The target is the large ribosomal subunit protein uL14 from Petrotoga mobilis, and the binder is a 67-residue minibinder built mainly from two helices.

Target sequence: MVQLESKIRVADNSGAKVLRVIKVLGGFHKSKGTVGDTVVCSVREAIPHTDLKKGQVVQAVIVRTKKEIRRKDGTYIRFDDNAAVLIDKNKLPLGTRVFGPVAREVREKGYAKIASLAKEVW
Starting binder sequence: HSERERIKKIIDKIIMIADSMQLIIIEIMFELQKKGEFTEEVFEFLVSEIKKLERVEEELRRIYESV

Structure prediction before any mutation:
Amino acid sequence: MVQLESKIRVADNSGAKVLRVIKVLGGFHKSKGTVGDTVVCSVREAIPHTDLKKGQVVQAVIVRTKKEIRRKDGTYIRFDDNAAVLIDKNKLPLGTRVFGPVAREVREKGYAKIASLAKEVW
Amino acid sequence: HSERERIKKIIDKIIMIADSMQLIIIEIMFELQKKGEFTEEVFEFLVSEIKKLERVEEELRRIYESV
């Protein structure tokens, strides 16, 4: 689960490396986020000489969580890290590549482009 | 019975207002960033207000479950 003040690794080549969660989007009863959820974050670490800077506010989609995800068939899946991919306001990825596996919930939630950029969808 | 449901409805409305206020603060952050007026001091202030609203929502959810 990802919530306010959580730190998330960036799983794309946008230029950001670490994010700090400000808000989990998706309704008034939602304080914690999982794969496929959209978050508003600040950039905690960024690669030098990119368009992204430390302190910049961005949107991102959670693509991996350490917390297990319950699937409809009753199975559970989890990842080795908490990771997100940066998006623009049209819900399209800022980068051109996605690193590591992406949960299938990302595609199901309407982020098909992000899933298509990943080598693996779990 | 019906009084309990009315109280829960009011709590839900207050939670919705608090959530909407957080979304407005976020829009303010993006607008200030776009204009180049987004200082670290302003950022920390706006984040602190989001935290207060999230704390209010957490407390209200706890009350909601107890009603």

Every structure, contact and outcome described here was computed from predicted models; nothing was measured at the bench.

The first variant paired I50->V with Y64->H, both on the binder's second helix. In the template, I50 only grazed the target's I22, and Y64, near the helix's end, had no lasting contact with the target. Introducing I50->V + Y64->H gave a predicted improvement in binding, so both swaps were carried forward. V50 now packed against I22, as did the binder's V47, and E57 formed a salt bridge with the target's K23. Other contacts went: F38 left V57, F43 left I22, and E44 lost its salt bridge to R20. Valine is as nonpolar as isoleucine and suits I22, but the two swaps were never tested apart, so neither can take the credit.

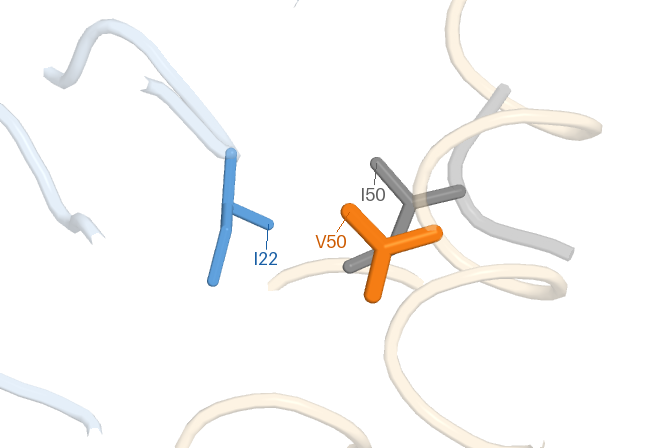
I50->V on the binder beside the target's I22, with the old side chain in gray, the new one in orange and the target in blue. Throughout, dashed lines are the polar contacts of just the one model drawn; the description keeps to bonds found in a majority of the models.

The next variant was Q33->Y. Q33 sits on the first helix, where it lay against the target's Q56 and V57 while its side chain hydrogen-bonded to the backbone of V57. The outcome of Q33->Y was a large predicted loss of binding to the target, and the template stayed as it was. Y33 touched only Q56, the hydrogen bond was gone, and the neighboring F30 lost its contact with Q59. The likely reason is that a bulky aromatic ring could not stand in for the smaller, polar glutamine.

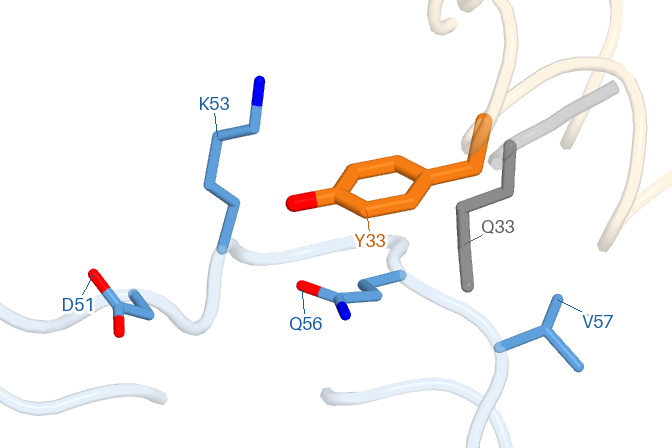
Q33->Y on the binder, shown with the target's D51, K53, Q56 and V57.

L23->G came next, also on the first helix. L23 made only a marginal contact with the target's L25. When L23->G was introduced, the complex was predicted to be much weaker, and the swap was dropped. G23 had no steady contact, and F30 again came away from Q59. So little direct contact was at stake that the contacts alone don't explain the size of the drop. Glycine is known to loosen helices, which may be part of it.

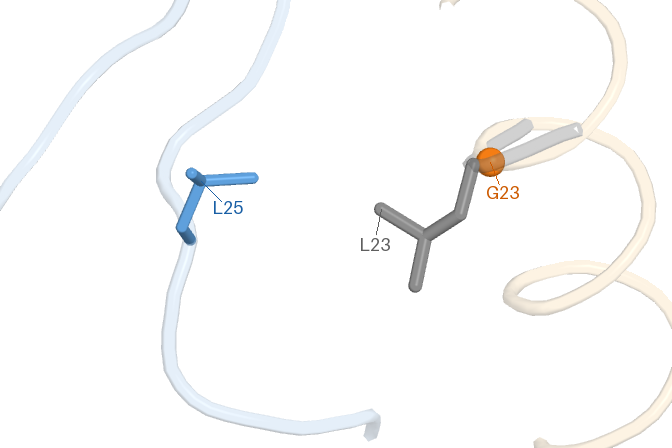
L23->G on the binder, shown with the target's L25.

Position 33 was then changed to the other large aromatic, Q33->F, replacing the same glutamine with its packing on Q56 and V57 and its hydrogen bond to V57's backbone. Introducing Q33->F brought a large predicted decline in binding, and the template was kept. F33 spread over K53, G55 and Q56 but left V57, and the hydrogen bond was lost. Elsewhere, L23 gained contact with K23, and I26 and M29 with I22, while D12 lost F28, F30 lost Q59, and E57 lost its salt bridge to K23. As with tyrosine, the ring probably cost more by displacing the glutamine's polar contact than its extra surface returned.

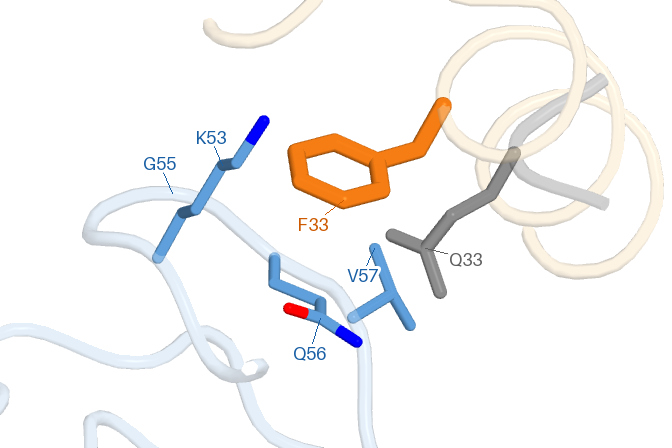
Q33->F on the binder, shown with the target's K53, G55, Q56 and V57.

K51->Q changed a second-helix lysine that lay over the target's L4 and E5, held a salt bridge with E5, and sat near the like-charged R20. The outcome of K51->Q was a predicted loss of binding to the target, so lysine stayed. Q51 still touched L4 and hydrogen-bonded to E5. The likely cost was the positive charge: a neutral side chain can hydrogen-bond to a glutamate but cannot form a salt bridge with it, and being rid of the nearby R20's repulsion did not make up for that.

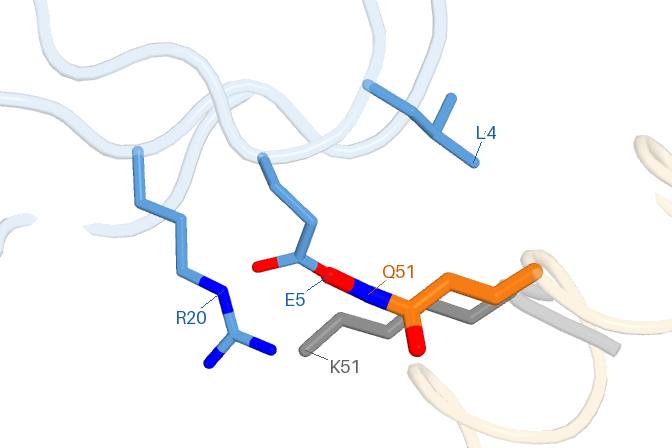
K51->Q on the binder, shown with the target's L4, E5 and R20.

R61->K followed, toward the end of the second helix, where the arginine's side chain hydrogen-bonded to the backbone of the target's F28. When R61->K was introduced, the complex was predicted to be weaker, and arginine was retained. K61 kept the positive charge but bonded to the backbone of H29 instead, and V47 lost its contact with I22. Arginine can form more hydrogen bonds than lysine, which may matter here, though the modelled contacts only partly account for the result.

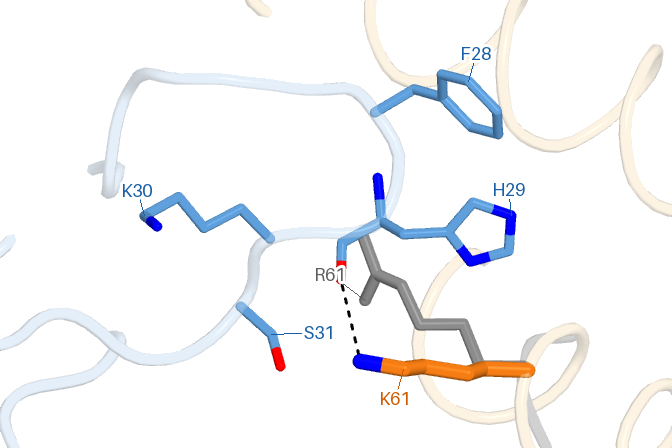
R61->K on the binder, shown with the target's F28, H29, K30 and S31.

F30->I altered a first-helix phenylalanine that covered the target's V57, V58 and Q59. Introducing F30->I gave a large predicted decline in binding, and the template did not change. I30 reached only V57. E44 regained its salt bridge with R20, but F43 lost V57, V47 lost I22, and E57 lost its salt bridge to K23. Isoleucine is nonpolar too, so the smaller side chain, without an aromatic ring, probably left this patch poorly covered.

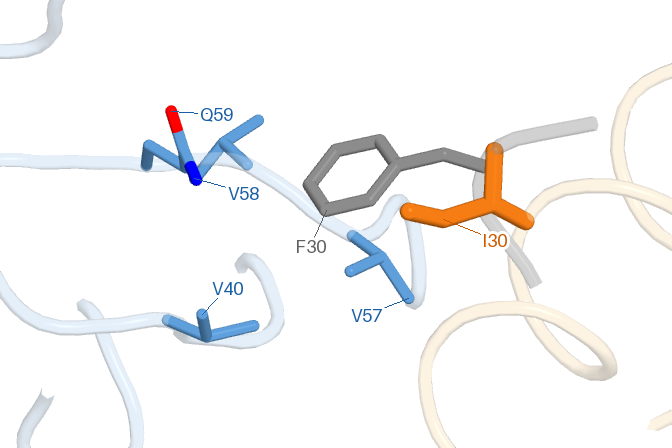
F30->I on the binder, shown with the target's V40, V57, V58 and Q59.

E57->K reversed a charge on the second helix, where E57 had been salt-bridged to the target's K23. The outcome of E57->K was a predicted gain in binding to the target, and K57 joined the template. On charge alone this is surprising: K57 now sat near the like-charged K23, and E54 also lost a salt bridge to that lysine. In exchange, M29 and F43 packed against I22, and F38 against V57. That added nonpolar contact may have outweighed the lost charge pairing, but the contacts don't settle it.

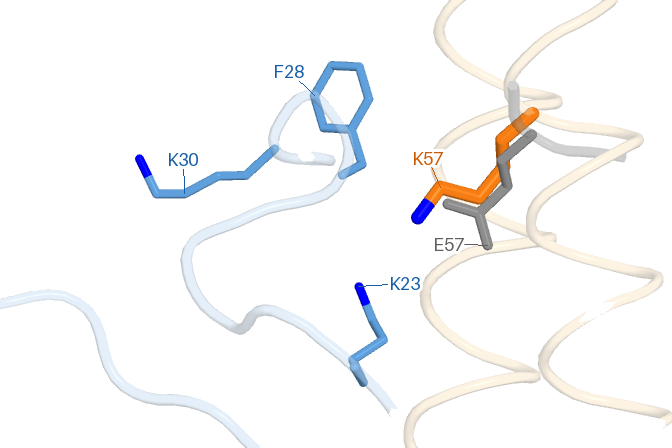
E57->K on the binder, shown with the target's K23, F28 and K30.

The next variant combined D19->Y with E54->D. D19, on the first helix, formed a salt bridge with the target's K23 and touched F28; E54, on the second, rested on L4. When D19->Y + E54->D was introduced, the complex was predicted to be much weaker, and neither swap was kept. Y19 packed on K23, G27 and F28 and hydrogen-bonded to G27's backbone, D54 took up a salt bridge with K23, and K57 hydrogen-bonded to F28's backbone. The variant thus lost ground despite several new contacts. Losing D19's negative charge beside K23 is a plausible cause, but the pair can't be separated.

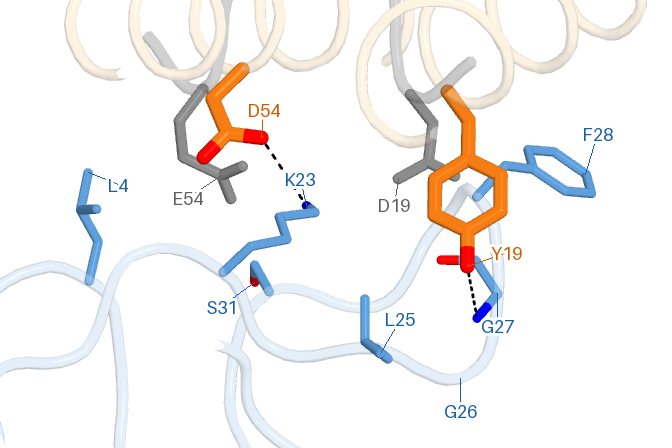
D19->Y and E54->D on the binder, shown with the target's L4, K23, L25, G26, G27, F28 and S31.

I15->L was a conservative swap on the first helix, where I15 packed against the target's F28. Introducing I15->L produced no predicted shift in binding, and isoleucine stayed. L15 packed on F28 just as before, as expected from two nonpolar side chains of equal size.

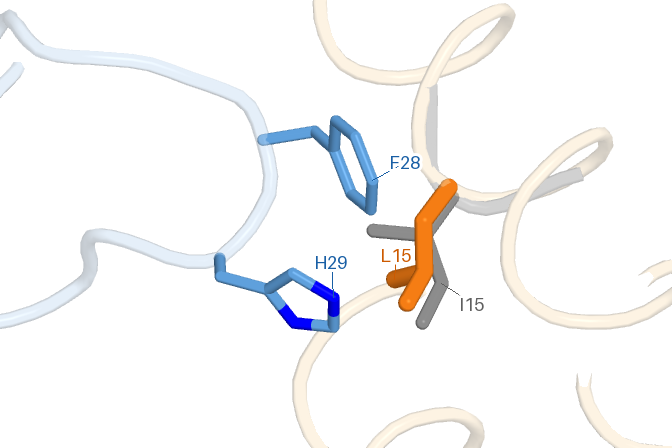
I15->L on the binder, shown with the target's F28 and H29.

F43->L changed a second-helix phenylalanine that touched the target's I22, S42 and V57. The outcome of F43->L was a predicted gain in binding to the target, and L43 was carried forward. L43 itself touched only S42 and G55, but around it E44 formed a salt bridge with R44, V47 packed on R20, and K51 was no longer crowded by R20's like charge. The smaller side chain may have let its neighbors settle into better contacts.

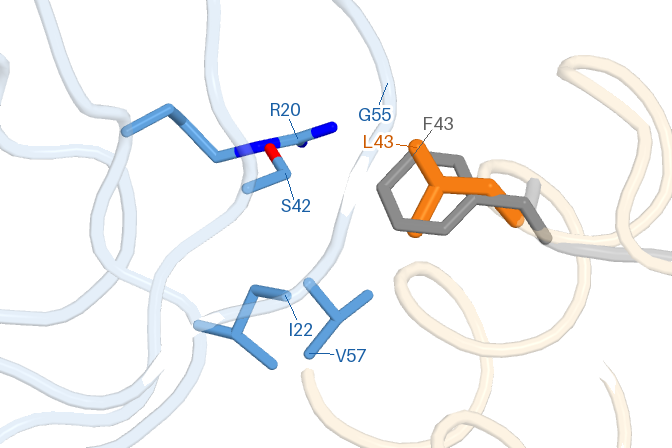
F43->L on the binder, shown with the target's R20, I22, S42, G55 and V57.

F30->Y returned to the first-helix phenylalanine, which in this template packed on V40, V57 and V58. When F30->Y was introduced, the complex was predicted to be no different, and phenylalanine remained. Y30 was left with V57 alone, the same single contact seen with isoleucine at this position, so the contact list does not explain why one swap was costly and the other neutral. Tyrosine does keep the size and aromatic ring that isoleucine lacks.

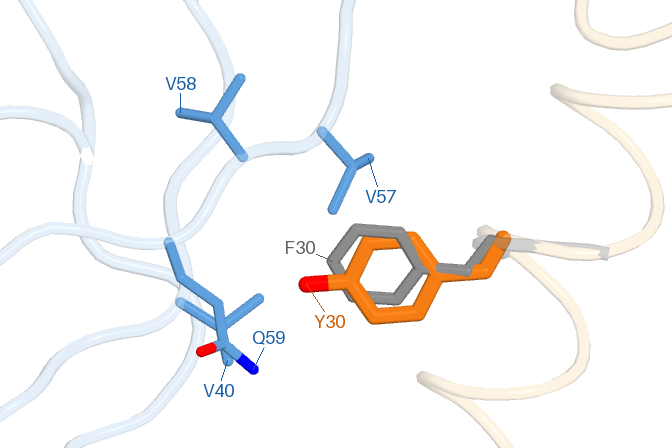
F30->Y on the binder, shown with the target's V40, V57, V58 and Q59.

I15->V trimmed the isoleucine that packed on the target's F28. Introducing I15->V gave no predicted shift in binding, and the template was unchanged. V15 still packed on F28, so a modest nonpolar side chain appears to be enough here.

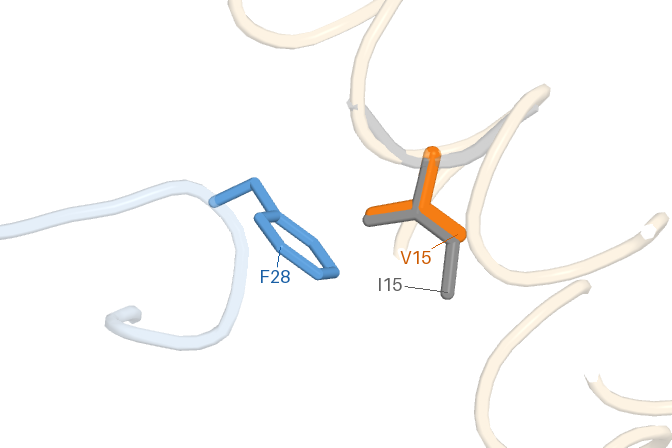
I15->V on the binder, shown with the target's F28.

Q33->V put a small nonpolar residue where Q33 packed on Q56 and V57 and hydrogen-bonded to V57's backbone. The outcome of Q33->V was a predicted loss of binding to the target, and glutamine stayed. V33 kept both packing contacts but had no means of making the hydrogen bond. F38 moved from V57 to G55, and L43 lost S42. With the local packing preserved, the missing hydrogen bond is the likeliest cost.

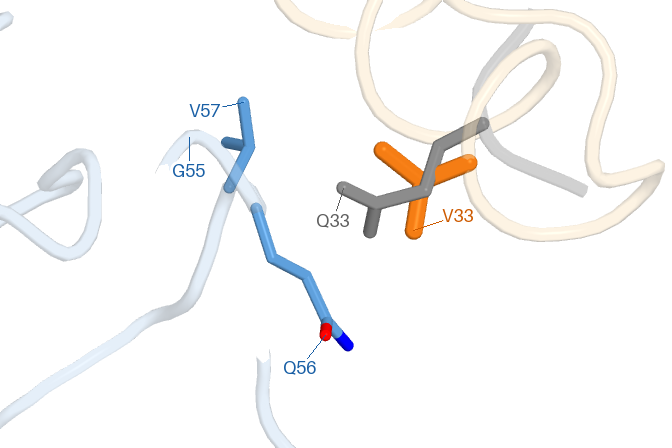
Q33->V on the binder, shown with the target's G55, Q56 and V57.

E40->D and E59->S were introduced together on the second helix. E40 came only loosely near the target's R44, and E59 touched nothing steadily. When E40->D + E59->S was introduced, the complex was predicted to be no different, and neither swap was adopted. D40 hovered near G55, S59 remained without contact, and E44 lost its salt bridge to R44. Both positions seem to lie at the margin of the interface, which fits the flat result.

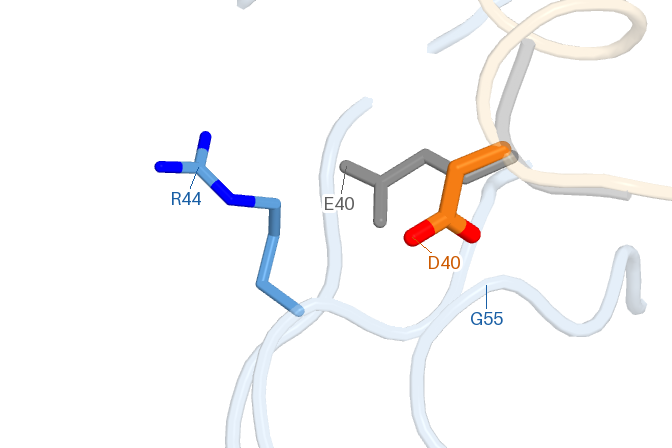
E40->D on the binder, shown with the target's R44 and G55.

Q22->M replaced a first-helix glutamine that both packed on and hydrogen-bonded to the target's K23. Introducing Q22->M produced no predicted shift in binding, and Q22 stayed. M22 still packed on K23 without the hydrogen bond, while K57 took over from R61 in hydrogen-bonding to F28's backbone. Contact along the lysine's carbon chain may be enough at this position, especially with D19 there to pair with its charge.

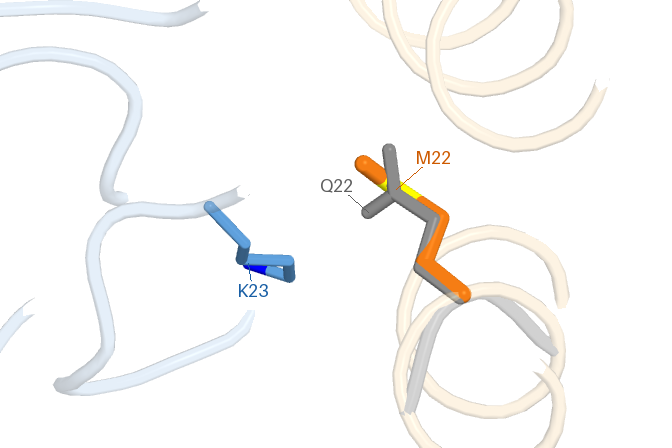
Q22->M on the binder, shown with the target's K23.

The best design overall was therefore the starting binder with I50->V, Y64->H, E57->K and F43->L, and it was predicted to bind far better than the start.

Final binder sequence: HSERERIKKIIDKIIMIADSMQLIIIEIMFELQKKGEFTEEVLEFLVSEVKKLERVKEELRRIHESV

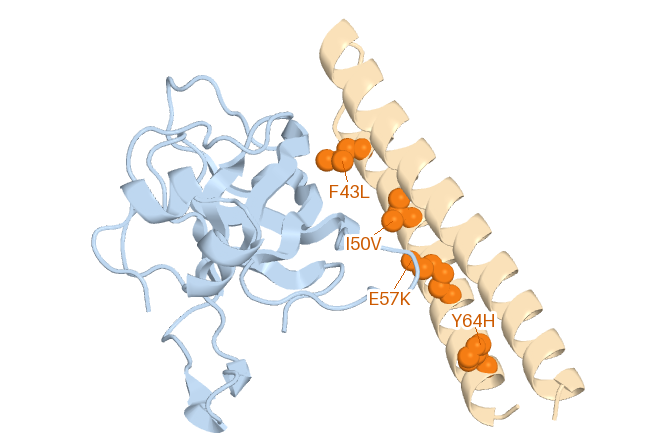
The whole final complex, with the target in pale blue, the binder in pale orange, and the side chains that differ from the start as orange spheres.

Taken together, the predictions favor a binder that lays nonpolar side chains over the target's I22, V40, V57 and V58 and places a few polar ones precisely around them. Position 30 wants a large aromatic: phenylalanine and tyrosine ranked alike, and isoleucine fell far behind. Position 33 wants glutamine, whose side chain can reach V57's backbone; valine cost some predicted binding, and the large aromatics cost much more. Position 51 wants a positive charge facing E5, and position 61 favors arginine over lysine near F28. Leucine did better than phenylalanine at 43, so bigger is not always better along this surface. Position 15 needs only a modest nonpolar residue against F28, and 22 accepts glutamine or methionine against K23. Glycine at 23 is best avoided. An acid at 19 looks useful beside K23, though that rests on a paired change, and the benefit of V50 and H64 is likewise known only for the two together. Finally, the gain from K57 beside K23 cautions against choosing residues by charge matching alone.